User: How can a small protein grip a surface that mixes greasy leucines and tyrosines with charged side chains and exposed backbone? My target is a Lambda NinG family protein from a marine sediment metagenome.

Target: MTAKKEVWKWCSLYIRLRDSIDYCREAGIALDSGVVRCCSCGEIKQWRRGDAGHYIPRGSRGASGVYFDERNIHFQCSDCNAFRQGNAENYRDFMLHKYGQDVIDKLRWLDSNQSYKYKLTGLELYYKQAYEELVELAKKGDIE

Starting minibinder: MKKTFRLSEEERAKLKKAKKTGTGRVEADGVVIFYDNGSLYVLADGKVSKVDGDKLASFLVRNYKISGEIVLFLLSLDDDN

The two are predicted to dock like this:
């Protein structure tokens, strides 16, 4: 398994669980319920049964500076990700609402101006650790 | 138990400049990150180590609470642009 694929494994787990926890907090639902809203179509799914979808898609070169940026990746149901080419119009509206134009402009700049090579050990560790922390958070439930 | 490690946009810019010139330092949250003669080093807890961006990111992820944005920035130091 390549380093990029290994980082993506942990990143995808982290993103989907992150968005589930964020949704459950907003909705007043138990954090371990695992429910999440698709960012682009709004349908409620179980977090393990969907994808981590990119807002700024990967280019032909692969490893742009935003490919693993957690602001650029959110839960999407399989229909939006696979059949609607990421549902770009609705994803854009979601991004504007959640982050505002300034963050979108920063991601665009990073996409064009930052890249990383094939040594991704720190990033893999980051996402693995971040995911494990979210697993513990969901188990504990409503920690004030 | 982990302390938080932060790196402001100004500190990130200073470190990018140090990469280009081969010399310069940033100190944040008790960690000194510096270039000397084109090589990157980290000084923490009295210990200095020669690193690259990935090794620095790994060290900080293991020892501090750190944001993903900063991890990606540190990895970008290995870019040859």
């Amino acid at each position: 398994m390549t380093a990029k694929k290994e980082v993506w494994k942990w990143c995808s787990l982290y993103i989907r669980l992150r968005d589930s926890i964020d949704y459950c907090r907003e909705a007043g639902i138990a954090l371990d319920s695992g429910v999440v809203r698709c960012c682009s179509c709004g349908e409620i799914k179980q977090w393990r049964r969907g994808d981590a979808g990119h807002y700024i898609p990967r280019g032909s070169r692969g490893a742009s500076g935003v490919y693993f940026d957690e602001r650029n990746i959110h839960f999407q149901c399989s229909d939006c990700n696979a059949f609607r080419q990421g549902n770009a119009e609705n994803y854009r509206d979601f991004m504007l609402h959640k982050y505002g134009q300034d963050v979108i402009d920063k991601l665009r700049w990073l996409d064009s101006n930052q890249s990383y090579k094939y040594k991704l050990t720190g990033l893999e560790l980051y996402y693995k650790q971040a995911y494990e922390e979210l697993v513990e958070l969901a188990k504990k439930g409503d920690i004030e | 138990m982990k302390k938080t490690f932060r790196l402001s946009e100004e500190e990130r810019a200073k470190l990018k400049k140090a990469k280009k010139t081969g010399t310069g330092r940033v100190e944040a949250d008790g960690v000194v990150i510096f270039y000397d003669n084109g090589s990157l080093y980290v000084l923490a807890d009295g210990k200095v180590s020669k690193v690259d961006g990935d090794k620095l990111a790994s060290f900080l992820v293991r020892n501090y609470k750190i944001s993903g944005e900063i991890v990606l920035f540190l990895l970008s130091l290995d870019d040859d642009n």

Reply: It has to cover nonpolar groups while leaving polar ones with partners or water. Every structure and outcome here is predicted from a modeled interface, not measured. Each round changes the binder and is compared with the baseline, the best design so far.

User: What does p.Val71Ile/p.Leu75Gln do?

Reply: It is expected to hurt. Binder Val71 rests against target Leu123 and Tyr126, and binder Leu75 against target Tyr116 and Leu123. The binder now sits differently, and neither replacement holds a contact. Added bulk or added polarity could be responsible.

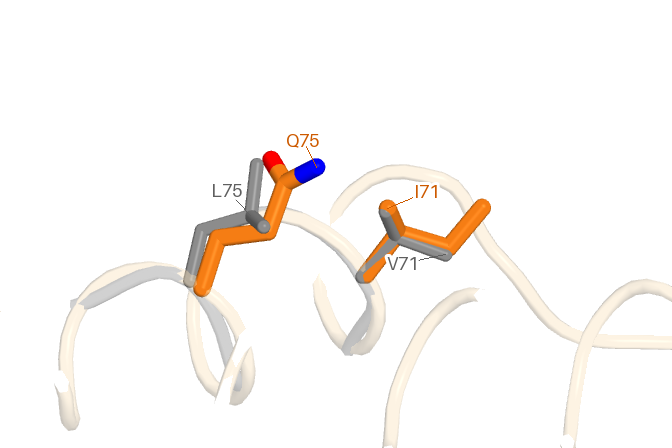
The p.Val71Ile/p.Leu75Gln changes, old binder overlaid on the new pose, with old side chains gray, new ones orange and target residues, wherever drawn, blue. Each close-up shows one of several predicted models, with close polar atoms joined by dashes; the discussion ignores those that don't recur across predictions.

User: And p.Asp54Gly/p.Asp79Pro?

Reply: This is expected to hurt badly. Binder Asp54 hydrogen-bonds to target Thr121 and the backbone of Thr121 and Gly122, while binder Asp79 bonds to target Ser115. With both carboxylates gone, no reliable arrangement emerges.

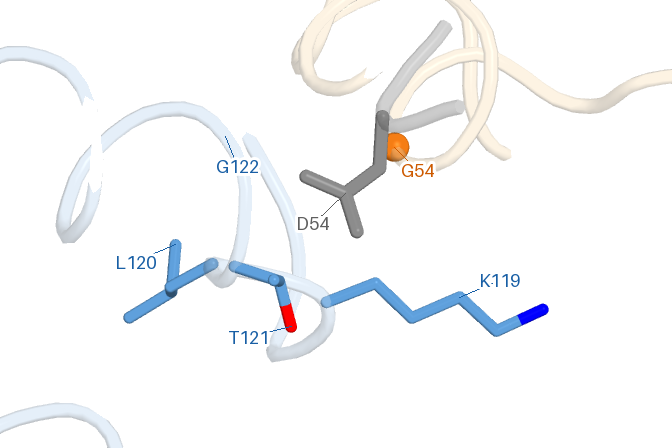
The p.Asp54Gly change beside target Lys119, Leu120, Thr121 and Gly122.

User: What about p.Glu69Asp?

Reply: Little difference is expected. Binder Glu69 forms salt bridges with target Arg71 and Lys106, whereas the shorter aspartate only grazes Arg71, suggesting those bridges contribute little.

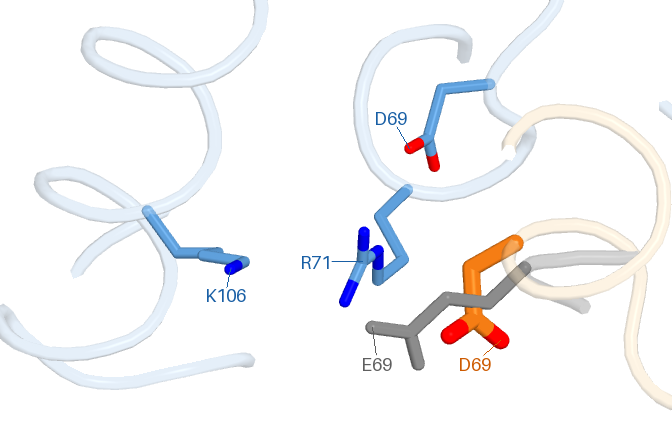
The p.Glu69Asp change with target Asp69, Arg71 and Lys106.

User: How does p.Ser58Val fare?

Reply: It is expected to help, and becomes the baseline. Serine's hydrogen bond to the target Gly122 backbone gives way to valine lying against target Thr121. Nonpolar contact may be worth more here than a bond that competes with water.

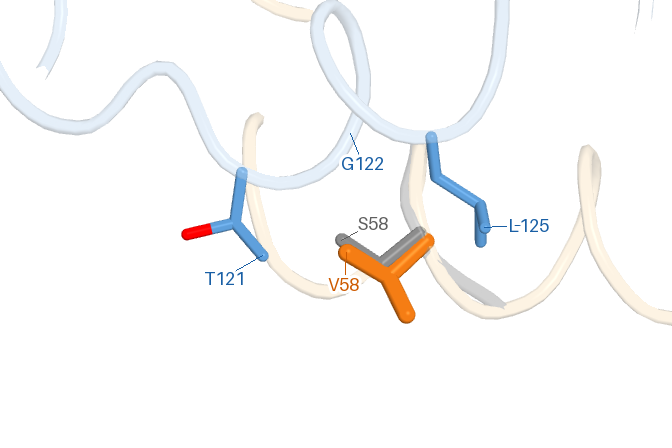
The p.Ser58Val change with target Thr121, Gly122 and Leu125.

User: And p.Gly68Leu?

Reply: That is expected to hurt. Binder Gly68 hydrogen-bonds through its backbone to target Tyr126; leucine instead presses against target Glu70, Tyr126 and Tyr127. Salt bridges from binder Glu9 to target Lys106 and binder Glu69 to target Arg71 disappear, perhaps because the bulk nudges the binder.

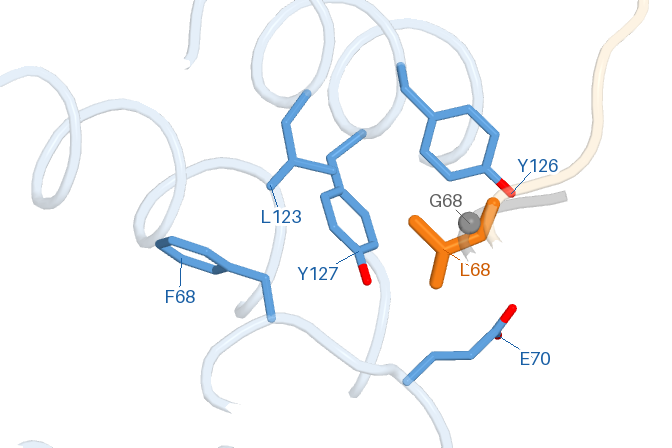
The p.Gly68Leu change near target Glu70, Tyr126 and Tyr127.

User: What happens with p.Asp54Glu?

Reply: It is expected to hurt greatly. The charge is unchanged, yet the binder has no convincing placement. One extra methylene probably spoils the hydrogen-bond geometry at target Thr121 and Gly122, where a helix begins and backbone amides need partners.

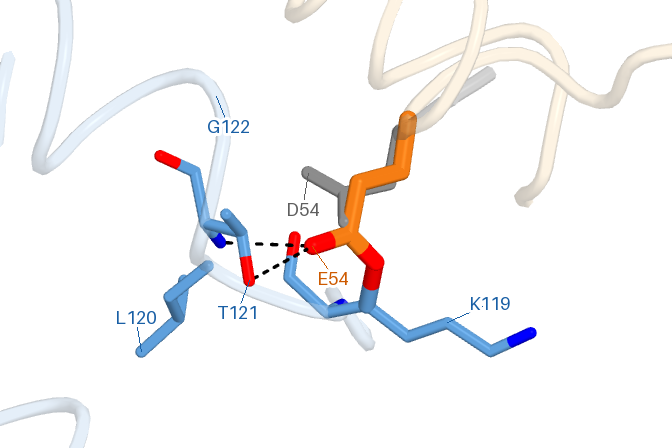
The p.Asp54Glu change beside target Lys119 through Gly122.

User: And p.Ser67Phe/p.Leu72Phe?

Reply: This pair is expected to hurt severely, leaving the binding mode uncertain. Binder Ser67, in a loop, only brushes target Tyr126, but binder Leu72 nestles among target Phe68, Asp69, Tyr116 and Leu123. A ring may overcrowd that space, though either change could be responsible.

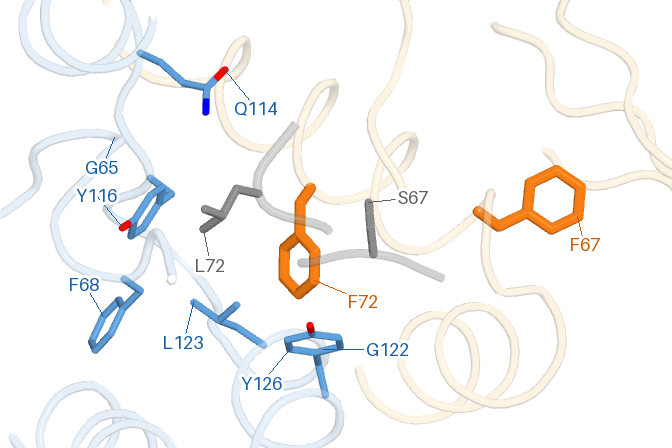
The p.Ser67Phe/p.Leu72Phe variant overlaid on the earlier pose, near target Phe68, Tyr116, Leu123 and Tyr126.

User: What of p.Val58Met/p.Asp79Ile?

Reply: It is expected to hurt badly. Methionine keeps valine's contact with target Thr121 and adds Gly122. Isoleucine touches target Ser115, Tyr116 and Lys117 but lacks aspartate's hydrogen bond to Ser115. The wider contact apparently fails to compensate, and neither change is isolated.

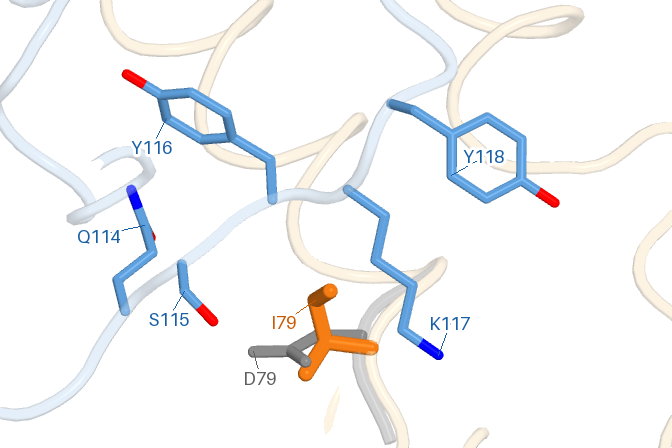
The p.Asp79Ile change near target Ser115, Tyr116 and Lys117.

User: And p.Phe73Ser?

Reply: This is expected to hurt greatly. Binder Phe73 only skims target Gln114, yet with serine that contact vanishes and the binder repositions. The ring may support the binder's own fold; its target contacts don't explain the loss.

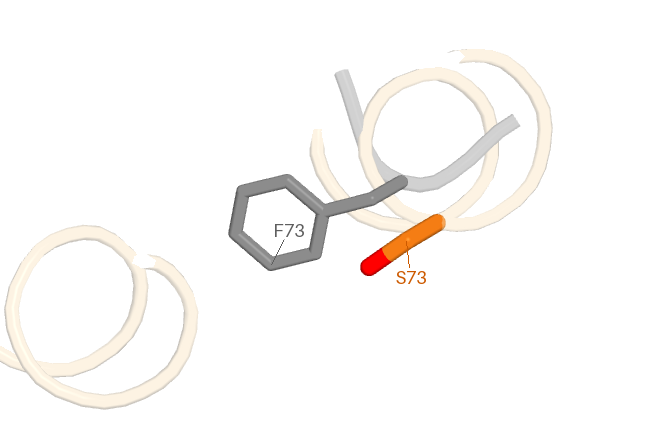
The p.Phe73Ser change, with the old binder overlaid on the new pose.

User: How about p.Glu11Gln/p.Lys50Glu?

Reply: The pair is expected to help greatly, and both carry forward. Neither position, in the binder's first helix and fourth strand respectively, holds a target contact before or after. Contacts cannot explain the gain, though fold or long-range charge effects are possible.

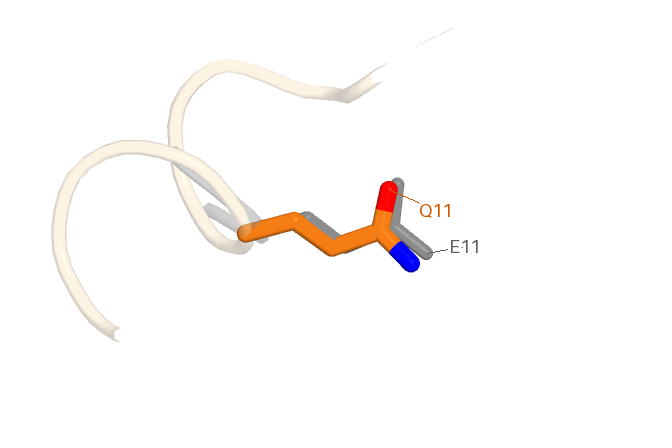
The p.Glu11Gln change, with no target residue near enough to draw.

User: And p.Arg62Met/p.Glu69Asp?

Reply: No real change is expected. Methionine leans on target Leu125 as arginine does, while aspartate again gives up the salt bridge to target Arg71.

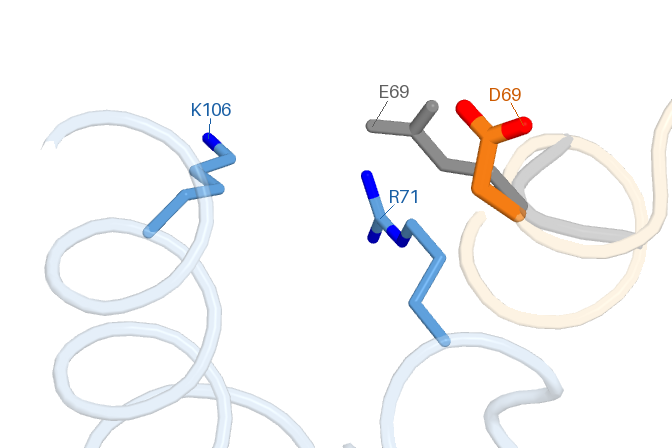
The p.Glu69Asp change with target Arg71 and Lys106.

User: What does p.Lys65Arg do?

Reply: It is expected to be neutral, so the baseline stays. This binder loop position goes from no lasting contact to a salt bridge with target Glu133, whose benefit may be offset by shedding water.

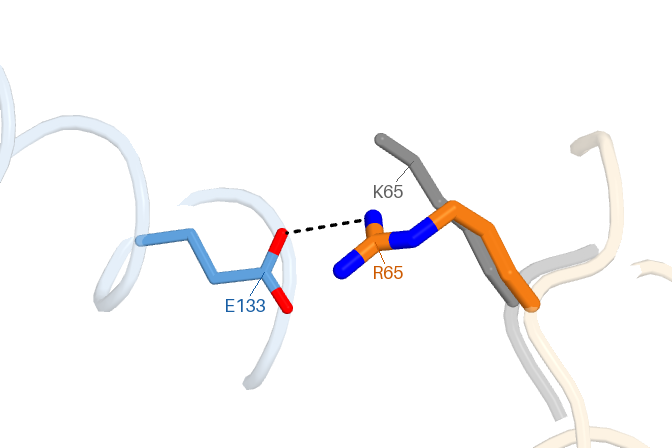
The p.Lys65Arg change with target Glu133.

User: And p.Asp78Val/p.Asp80Ser?

Reply: Little effect is expected. Binder position 78 trades a glancing contact with target Tyr118 for one with Lys119. Binder Asp80's bridge to target Lys117 and binder Asp79's bond to target Ser115 both go, so these polar links seem dispensable here.

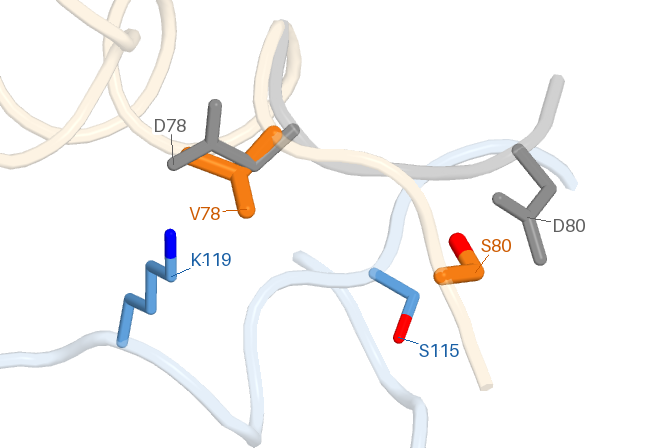
The p.Asp78Val/p.Asp80Ser changes near target Ser115 and Lys119, with the old binder overlaid on the new pose.

User: What about p.Lys55Glu/p.Arg62Lys?

Reply: This round is expected to help, and sets a new baseline. Binder position 55, previously out of contact, now just reaches target Lys119, while binder Lys62 preserves the contact with target Leu125. A negative charge near that target lysine plausibly helps, but neither change can be credited alone.

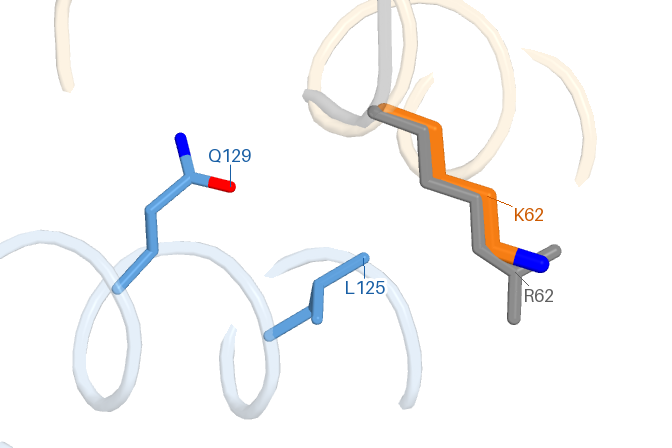
The p.Arg62Lys change with target Leu125 and Gln129.

User: And p.Asp54Leu?

Reply: It is expected to hurt severely, with no dependable complex predicted. Leucine branches like aspartate, but its side chain cannot hydrogen-bond to target Thr121 and Gly122. Together with the glutamate result, this suggests both length and polarity matter.

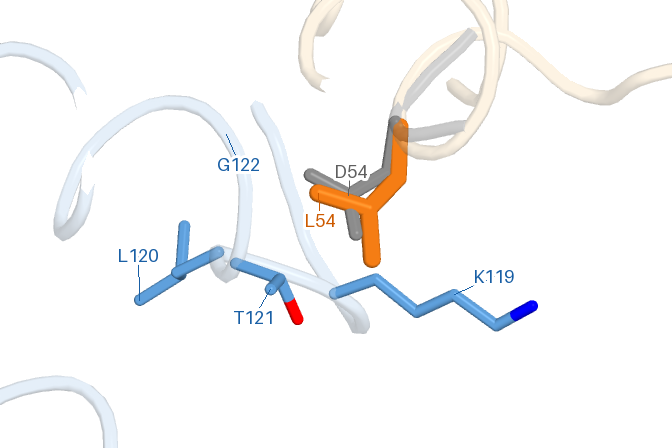
The p.Asp54Leu variant overlaid on the earlier pose, beside target Lys119 through Gly122.

User: How does p.Gly68Leu/p.Asp79Asn fare?

Reply: It is expected to roughly match the baseline. Leucine swaps the backbone bond for contact with target Asp69, Glu70, Tyr126 and Tyr127, and binder Glu9 and Glu69 again lose their bridges. Asparagine still bonds to target Ser115, through that residue's backbone. Either asparagine or the newer baseline may offset leucine's earlier cost.

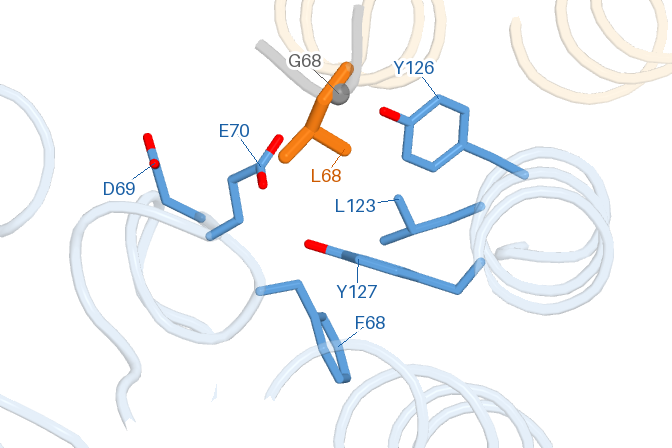
The p.Gly68Leu change near target Asp69, Glu70, Tyr126 and Tyr127.

User: And p.Arg6Thr/p.Val48Thr?

Reply: No appreciable difference is expected. These binder loop and strand positions hold no target contact before or after, although binder Glu69 fits less closely against target Arg71.

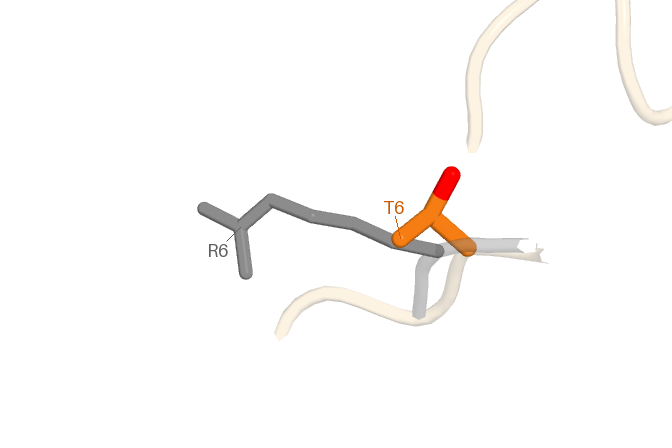
The p.Arg6Thr change, with no target residue near enough to draw.

User: Which design comes out best?

Reply: The one carrying p.Glu11Gln/p.Lys50Glu/p.Lys55Glu/p.Ser58Val/p.Arg62Lys. It is predicted to bind far better than the start, with a confidently modeled interface.

Its sequence: MKKTFRLSEEQRAKLKKAKKTGTGRVEADGVVIFYDNGSLYVLADGKVSEVDGDELAVFLVKNYKISGEIVLFLLSLDDDN

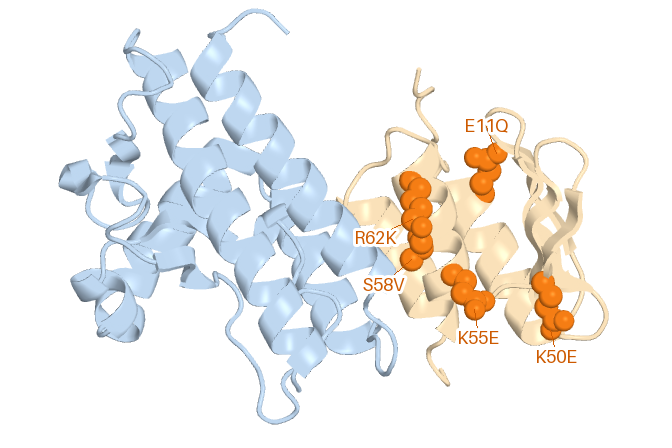
The final complex, with the target pale blue, the binder pale orange and side chains that differ from the start as orange spheres.

User: So what does this target want from a binder?

Reply: The predictions favor aspartate at binder position 54, bonding to the start of the target helix at Thr121 and Gly122. Beside it, they favor an aliphatic face: binder Val58, Val61, Val71, Leu72 and Leu75 cover target Phe68, Tyr116, Thr121, Leu123, Leu125 and Tyr126. Of that face, only Val58 is tested alone. They also favor keeping binder Phe73 and, less firmly, Gly68.

Around the edge, individual salt bridges seem to matter little, while both pairs that include a binder lysine-to-glutamate change, at 50 or 55, are expected to help. The predictions argue most clearly against replacing binder Asp54, even with glutamate, and more tentatively against adding bulk or polarity to the aliphatic face.